Scientist: A glutamate stands out on one loop of this target, a LuxR family transcriptional regulator from Pseudomonadota, with its charge set between a leucine and an alanine. The binder is a nanobody, numbered sequentially along its chain, and every mutation is made in it.

The target sequence is: MKWLSSTLVAISLALAGPAYSEPIGHSGLIGKWAVDVSRLPIPAEVRPKSVSVTFAEAEGGRLFTRVEVVDPNGAVLYAESVAELNGTPVVVKGNLEADTAAVSMPAPGVLVMQLSRAGVPGSTRIYTVAADRKSMTETAANFGEDGRPVMRTHQFSRVQ

The starting nanobody is: QVQLQESGGGLVQAGGSLRLSCAASGNTFIPIWFGWYRQAPGKEREFVAAITLGRDTYYADSVKGRFTISRDNAKNTVYLQMNSLKPEDTAVYYCASDYGDYWGQGTQVTVSS

The two are predicted to dock like this:
């Protein structure tokens, strides 16, 4: 007699409310956010001078995103995009890791960003703004080469 | 779990050369920063070299002039060319990326006198 393994299907019964449609300006996301680079687990002399993310409202309710890294010698690396909040892929300009991004805002203060490069899936980045609107957590979700899930978090503080 | 894989270690006589490689793999990134660290038995892990996405380089004083770090962004790979090797360069060499978020499992370098 063969035992059949039952796949447990978790049915999400969360009644999704309407898609979040509040203007980006009221989400707490807008502004400039920075990592505390002094806490990076690398020697001080090779730490970046800054790591920041800027979110701004663009025409048509779109989201402008700029990630910026200033290296120890002052060279600027960046990624910029302007995206609708409906998951439509857009080109990422700049010299960081991604060339394509899609974003959605499933809840106030929560931004989901899916990245890719050259048609290859990249990480998922989830930005969660704290209730006081002074801090933001980035959760980066990905897979290692062996297929195991990999998750990292980075803490940002509001600069602007 | 491991997204960095070092290779190129081995046994070499003093005065010799080795080239280490570290490939960043997985679907996710061109690393903004690569670093090499080393750890000899009974010693703390120490910084060796780093390179940014813009190809600025940094070296520990103990290896300046002998080691050269470089990167191939199309392959997401960092290299460490080690020349004029000394017995005190014997260690496990580790690759790191993205400001220390990711580490490889290490490759052994043994320099015989």
């Amino acid at each position: 007699m063969k035992w059949l393994s039952s796949t447990l299907v978790a049915i999400s019964l969360a009644l999704a409310g309407p898609a979040y449609s509040e203007p980006i300006g009221h989400s707490g996301l807008i502004g400039k956010w920075a990592v505390d680079v002094s806490r990076l687990p690398i020697p001080a002399e090779v730490r970046p001078k800054s790591v920041s993310v800027t979110f701004a409202e663009a025409e048509g309710g779109r989201l402008f995103t700029r990630v910026e890294v200033v290296d120890p010698n002052g060279a600027v690396l960046y990624a910029e995009s302007v995206a609708e909040l409906n998951g439509t892929p857009v080109v990422v300009k700049g010299n960081l890791e991604a060339d394509t991004a899609a974003v959605s805002m499933p809840a106030p203060g929560v931004l989901v960003m899916q990245l890719s490069r050259a048609g290859v899936p990249g990480s998922t980045r989830i930005y969660t703004v704290a209730a006081d609107r002074k801090s933001m957590t980035e959760t980066a979700a990905n897979f290692g080469e062996d297929g195991r899930p990999v998750m990292r978090t980075h803490q940002f503080s509001r600069v602007q | 779990q491991v997204q960095l894989q070092e290779s190129g270690g081995g046994l070499v006589q003093a005065g010799g050369s080795l080239r280490l490689s570290c490939a960043a793999s997985g679907n996710t990134f061109i690393p903004i920063w690569f670093g090499w660290y080393r750890q000899a038995p009974g010693k703390e892990r120490e910084f060796v070299a780093a390179i940014t996405l813009g190809r600025d380089t940094y070296y520990a004083d103990s290896v300046k002039g002998r080691f050269t770090i470089s990167r191939d962004n199309a392959k997401n790979t960092v290299y460490l060319q080690m020349n004029s090797l000394k017995p005190e360069d014997t260690a496990v060499y580790y690759c790191a990326s993205d400001y220390g978020d990711y580490w490889g499992q290490g490759t052994q370098v043994t320099v015989s006198s």

Colleague: All the structures and outcomes here come from computer predictions, and none is an experimental measurement. Each trial is compared with the parent sequence, meaning the best design so far. The starting nanobody has no reliable placement on the target, so its residues have no known partners.

Scientist: The first trial puts two acids into CDR3, G100E and Y102E. What happens?

Colleague: The pair is expected to reduce affinity. The binder still cannot be placed, so no contact explains the loss.

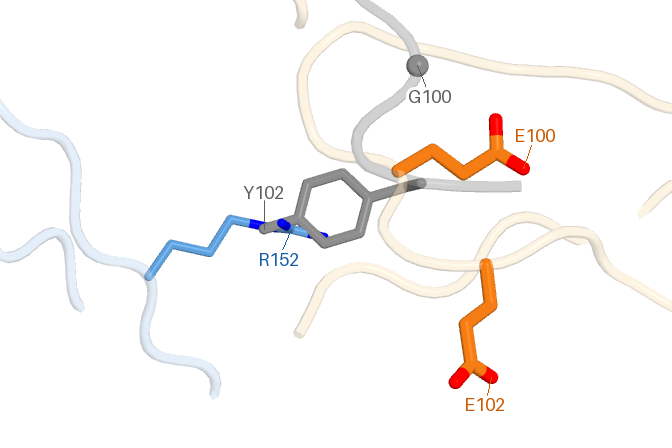
G100E and Y102E are shown near target Arg152, with the old binder overlaid on the new pose, old side chains in gray, new ones in orange and target residues in blue. Throughout, dashed lines are the polar contacts of just the one model drawn; the discussion ignores those that don't recur across predictions.

Scientist: What about G54E in CDR2, with Y99F in CDR3?

Colleague: Affinity is expected to fall. One mutation adds charge and the other removes a hydroxyl, but without a dependable pose neither can be singled out.

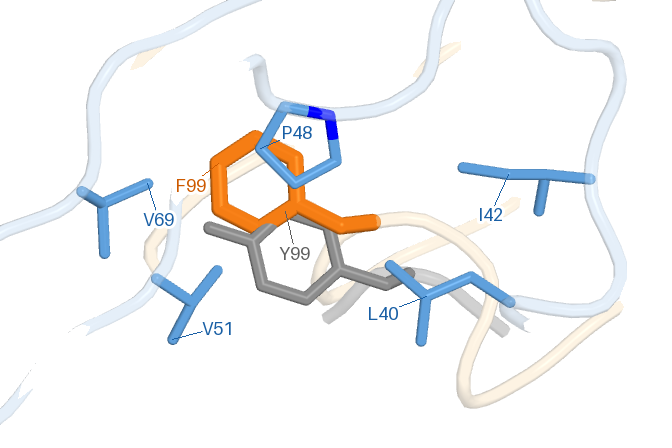
Y99F is shown with target Leu40, Ile42, Pro48, Val51 and Val69.

Scientist: And T52S in CDR2, together with Y102N?

Colleague: Predicted affinity stays about the same. Both side chains shrink while keeping a polar group, the placement remains uncertain, and the parent sequence is kept.

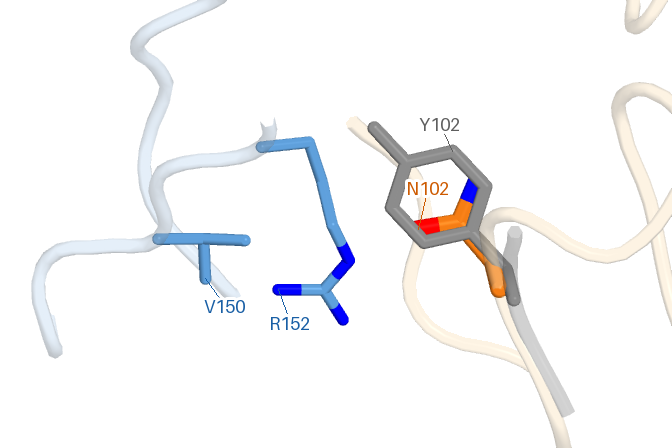
Y102N is shown beside target Val150 and Arg152.

Scientist: Suppose CDR1 trades a ring for a branched chain, F29L, while G100R adds a positive charge.

Colleague: That is expected to reduce affinity. Again there is no trustworthy interface from which to read a cause.

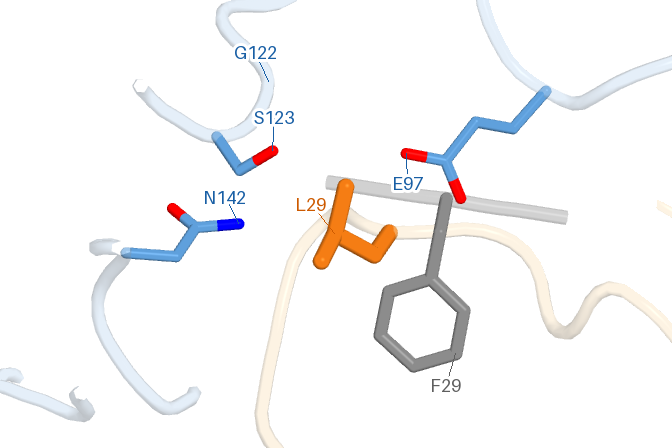
F29L appears with target Glu97, Gly122, Ser123 and Asn142.

Scientist: How do T28H in CDR1 and Y99Q fare?

Colleague: A reduction in affinity is expected. Glutamine gives up the aromatic surface of tyrosine, though the pose is too uncertain to say whether that matters.

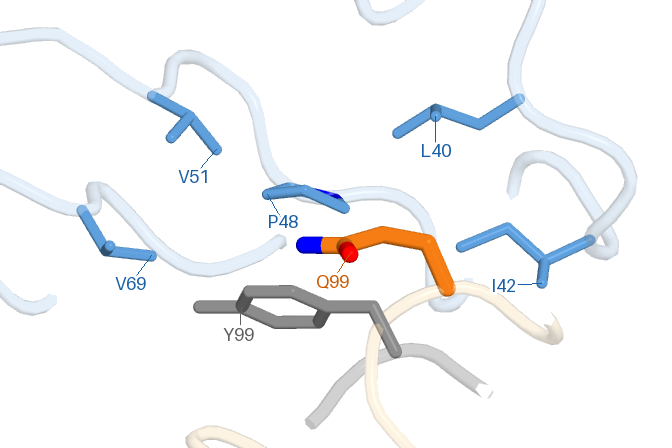
Y99Q is drawn with target Leu40, Ile42, Pro48, Val51 and Val69.

Scientist: W33T in CDR1 and Y99E replace two large aromatics. What follows?

Colleague: They are expected to reduce affinity. Losing so much nonpolar surface could be costly, but with the binder unplaced that is only a guess.

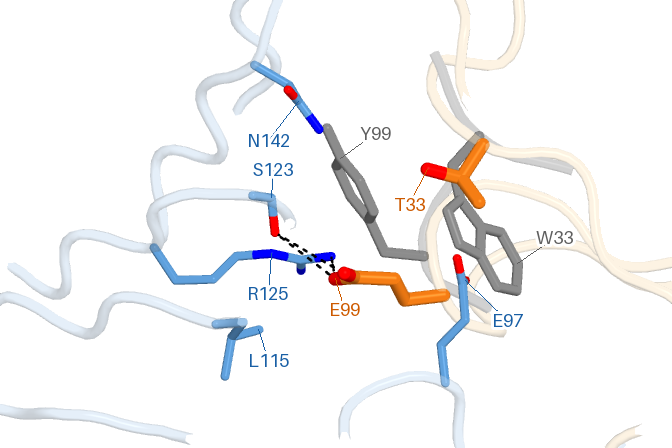
W33T and Y99E are shown with target Glu97, Leu115, Ser123, Arg125 and Asn142, the old binder overlaid on the new pose.

Scientist: What comes of N27V, F29E and T52R together?

Colleague: Expected affinity drops, and no clear binding mode emerges to tell us why. The starting nanobody is still the parent sequence.

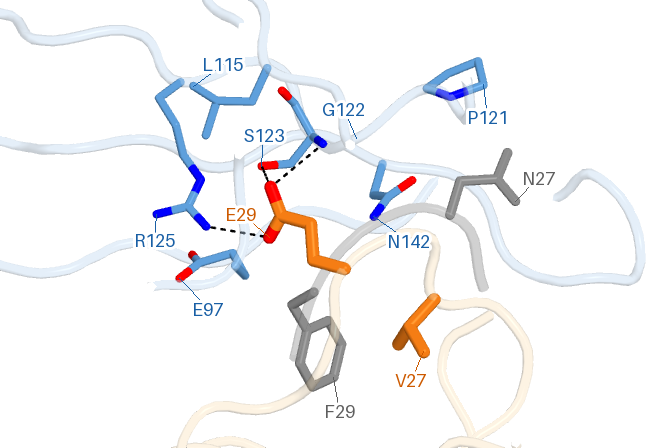
N27V and F29E appear near target Glu97, Leu115, Ser123, Arg125 and Asn142.

Scientist: And T28P in CDR1, with G54A and D56S in CDR2?

Colleague: This trial is expected to enhance affinity, and it becomes the parent sequence. The binder now has a credible pose. Its Ser56 hydrogen-bonds to target Asp71, Ala54 brushes target Asp71, Ala75 and Leu77, and Pro28 grazes target Glu97, Ser123 and Asn142.

An aspartate at position 56 would probably repel target Asp71, whereas serine can donate a hydrogen bond to it. Proline and alanine may also stiffen their loops. The three arrive together, so they share the credit.

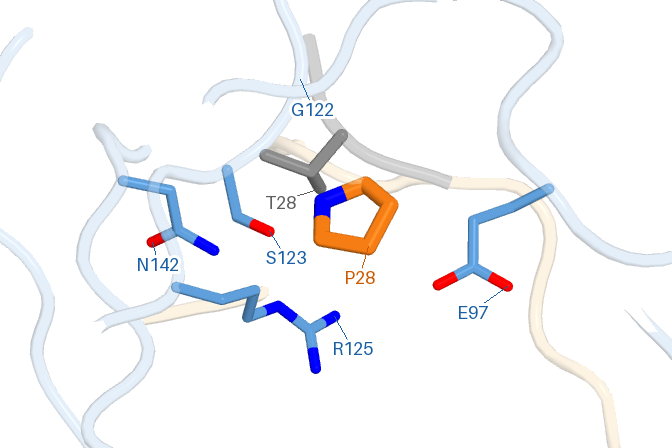
T28P is shown with target Glu97, Gly122, Ser123, Arg125 and Asn142.

Scientist: In that pose, binder Ile30 rests against target Arg117, and Gly100 only skims target Pro41 and Ile42. What do I30V and G100F do?

Colleague: They are expected to reduce affinity sharply, and the pose becomes unreliable again. Phenylalanine may be too bulky where glycine lies near the target loop, although the shorter side chain at position 30 could contribute too.

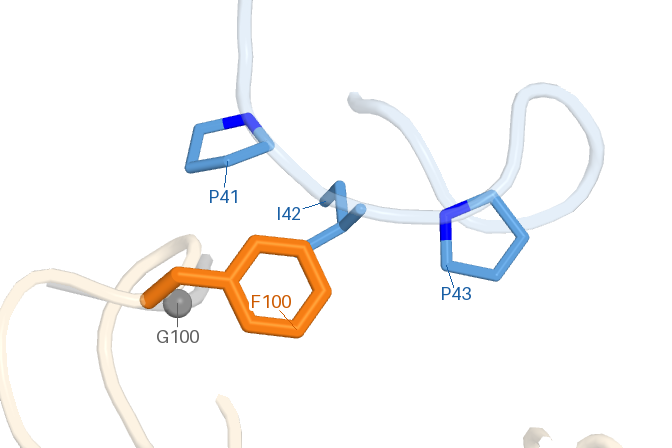
G100F is shown near target Pro41, Ile42 and Pro43, with the variant overlaid on the earlier design's pose.

Scientist: Another trial changes that same Ile30, through I30S, and adds Y58F. Binder Tyr58, in CDR2, lies against target Val46, Pro72 and Asn73.

Colleague: A large enhancement in affinity is expected, and both mutations are carried forward. Phe58 keeps the same partners, so the hydroxyl seems dispensable. Ser30 makes no consistent contact, but its neighbor Phe29 now nestles against target Glu97, Ala98 and Leu115, while binder Tyr37 loses target Pro43. A smaller residue at position 30 may let CDR1 settle with its ring against the target, though neither mutation is tested alone.

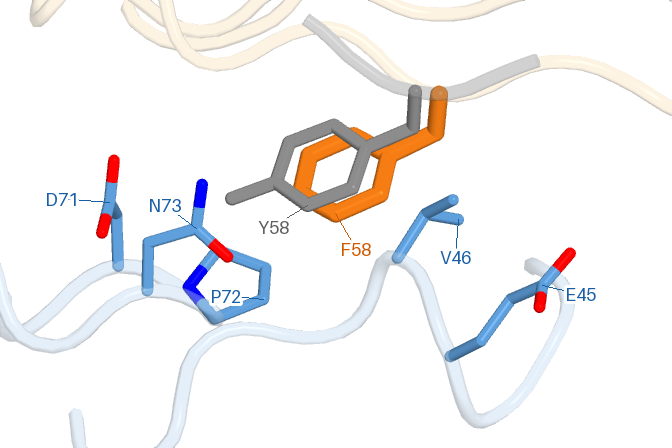
Y58F is drawn with target Glu45, Val46, Asp71, Pro72 and Asn73.

Scientist: What about F34W and D101E? Binder Phe34 has no regular partner on the target. Asp101 lies against target Arg152, with a backbone hydrogen bond to it, and also hydrogen-bonds to target His154.

Colleague: Together they are expected to enhance affinity, giving a new parent sequence. Trp34 likewise has no steady partner, and Glu101 keeps only the bond to target His154. In CDR1, Gly26 gains a backbone hydrogen bond to target Asn142, and Pro28 moves against that residue, leaving target Arg117 and Val120. Binder Ser25 loses its bond to target Glu145.

The mutated residues' own contacts don't explain the gain. It may come indirectly, through the repositioning of CDR1.

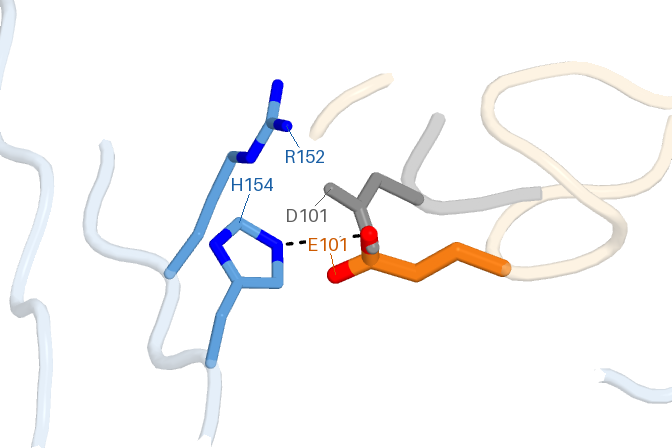
D101E is shown beside target Arg152 and His154.

Scientist: Now consider N27E, F29E and Y99F. Binder Asn27 lightly touches target Asn142 and Arg152. Phe29 sits against target Glu97, Ala98, Leu115 and Gly122, and Tyr99 against target Leu40, Ile42 and Pro48.

Colleague: Affinity is expected to fall steeply. Yet binder Glu27 and Asp98 form salt bridges with target Arg152, and Glu29 forms one with target Arg125 while hydrogen-bonding to target Ser123. Phe99 keeps the tyrosine's partners.

Meanwhile the ring at position 29 is gone, and binder Gly26, Pro28 and Ala50 lose contacts with target Asn142, Gly122 and Val46, respectively. Charged groups must shed water to pair up, so the new bridges probably fail to repay the lost packing.

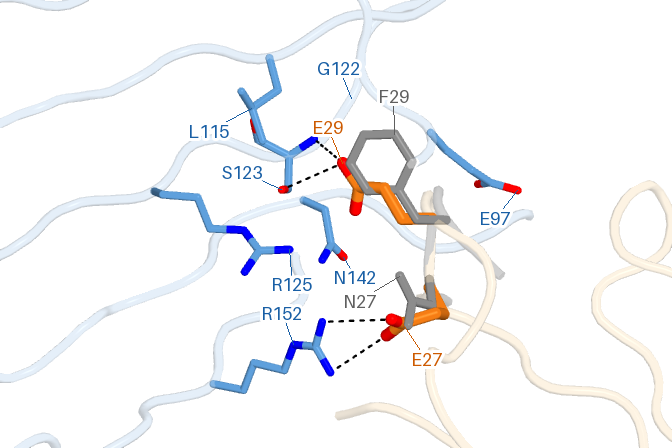
N27E and F29E appear with target Glu97, Leu115, Ser123, Arg125, Asn142 and Arg152.

Scientist: How about S56Y and Y99M? Binder Ser56 bonds to target Asp71, and Tyr99 covers target Leu40, Ile42 and Pro48.

Colleague: These are expected to reduce affinity greatly, and the binder can no longer be placed with confidence. Tyrosine is probably too long to reproduce serine's bond, and flexible methionine may cover the nonpolar patch less well than a ring. Either could be responsible.

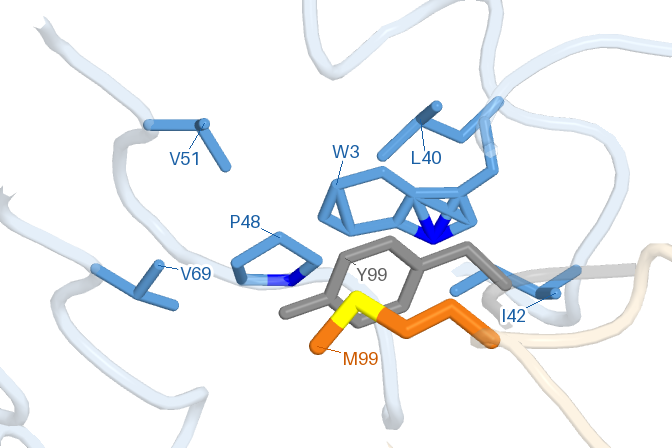
Y99M is shown with target Trp3, Leu40, Ile42, Pro48, Val51 and Val69.

Scientist: Take S30H, D98E and G100S. In the current parent sequence, Ser30 does have a partner, hydrogen-bonding to target Glu97 through backbone and side chain. Binder Asp98 just reaches target Arg152, and Gly100 skims target Pro41 and Ile42.

Colleague: A large reduction in affinity is expected. His30 merely brushes target Glu97 and Arg117, Glu98 stays at the edge of target Arg152, and Ser100 has no lasting contact. The binder shifts, with Pro28 moving to target Val120 and Phe29 reaching target Ser116 and Arg117, while Gly26 and Pro28 release target Asn142. Histidine plausibly cannot fit where serine does, although the CDR3 mutations may share the blame.

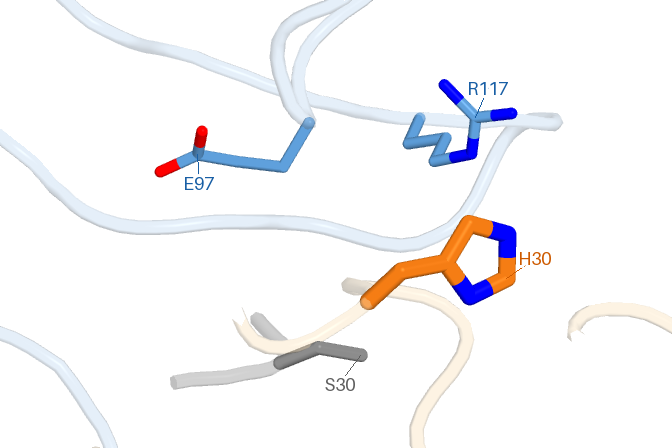
S30H is drawn beside target Glu97 and Arg117.

Scientist: What if S30T changes that same serine, along with P28G? Binder Pro28 rests on target Gly122 and Asn142.

Colleague: That pair is expected to reduce affinity substantially. Thr30 preserves the bonds to target Glu97, but Gly28 only grazes target Glu97, Pro121 and Asn142. Binder Phe29 slips off target Glu97 and Ala98, and Gly26 loses its bond, although Asp98 gains a salt bridge to target Arg152. Glycine likely loosens a loop that proline holds in shape, and threonine's extra methyl could also disturb the fit.

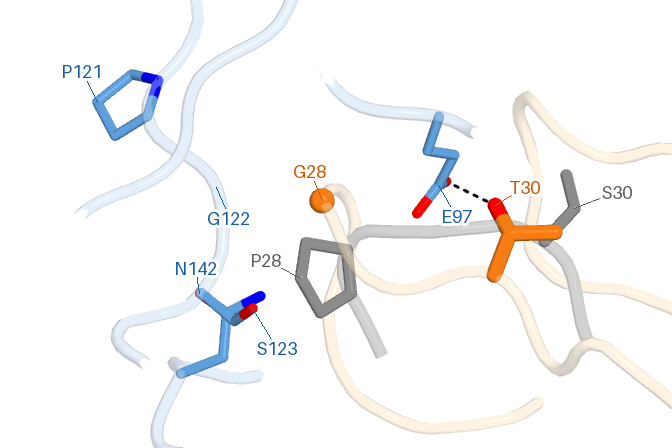
P28G and S30T are shown with target Glu97, Pro121, Gly122, Ser123 and Asn142.

Scientist: And G26K, F29E and E101Q? Binder Gly26 bonds through its backbone to target Asn142, Phe29 occupies the patch around target Leu115, and Glu101 bonds to target His154.

Colleague: Expected affinity is much reduced. Lys26 lies against target Glu145, and Gln101 only brushes target Arg152, Thr153 and His154. Glu29 again pairs with target Ser123 and Arg125, and binder Asp98 with target Arg152, while Pro28 trades target Asn142 for Val120. Once more, salt bridges seem a poor exchange for the phenylalanine, though the lost hydrogen bonds may matter as well.

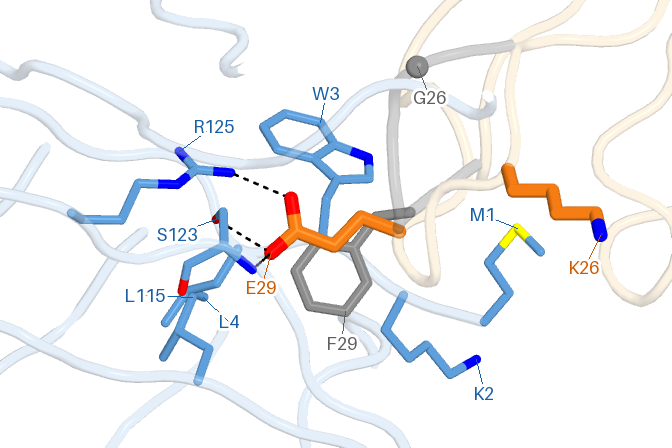
G26K and F29E appear with target Met1, Lys2, Trp3, Leu4, Leu115, Ser123 and Arg125.

Scientist: Which design comes out best overall?

Colleague: The one carrying T28P, I30S, F34W, G54A, D56S, Y58F and D101E. Its interface is predicted with confidence, and it is expected to have much higher affinity than the starting nanobody.

Its sequence is: QVQLQESGGGLVQAGGSLRLSCAASGNPFSPIWWGWYRQAPGKEREFVAAITLARSTFYADSVKGRFTISRDNAKNTVYLQMNSLKPEDTAVYYCASDYGEYWGQGTQVTVSS

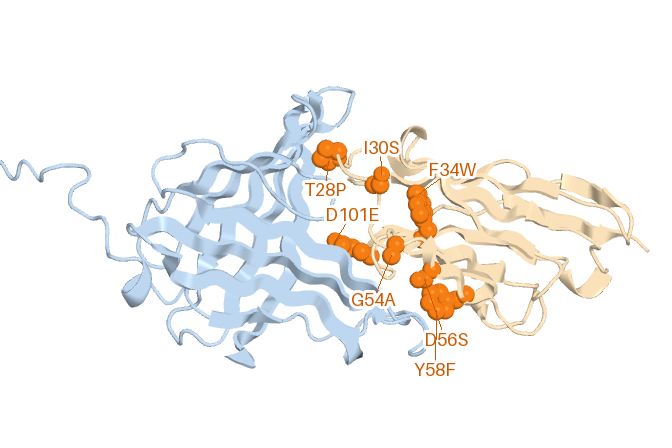
The whole final complex is shown with the target in pale blue, the binder in pale orange and the side chains that differ from the start as orange spheres.

Scientist: So what does this target want from a binder?

Colleague: The predictions favor aromatic side chains on its nonpolar patches. Binder Phe29 sits by target Ala98 and Leu115, and Tyr99 covers target Leu40, Ile42 and Pro48. Binder Trp33, Phe47 and Phe58 gather around target Val46, while the aliphatic Leu53 and Ala54 meet target Leu77.

They also favor small hydroxyl residues facing the target's acids, with binder Ser30 at Glu97, and Thr52 and Ser56 at Asp71. In CDR1, Gly26 and a rigid Pro28 meet target Asn142. In CDR3, Glu101 bonds to target His154 and Tyr102 to target Arg152.

They disfavor an acid at binder position 29 or 56, bulk at 30, 56 or 100, glycine at 28 and loss of the ring at 99. Those lessons are inferences, since every trial combines mutations. Above all, the predictions favor keeping a close fit over adding salt bridges that cost it.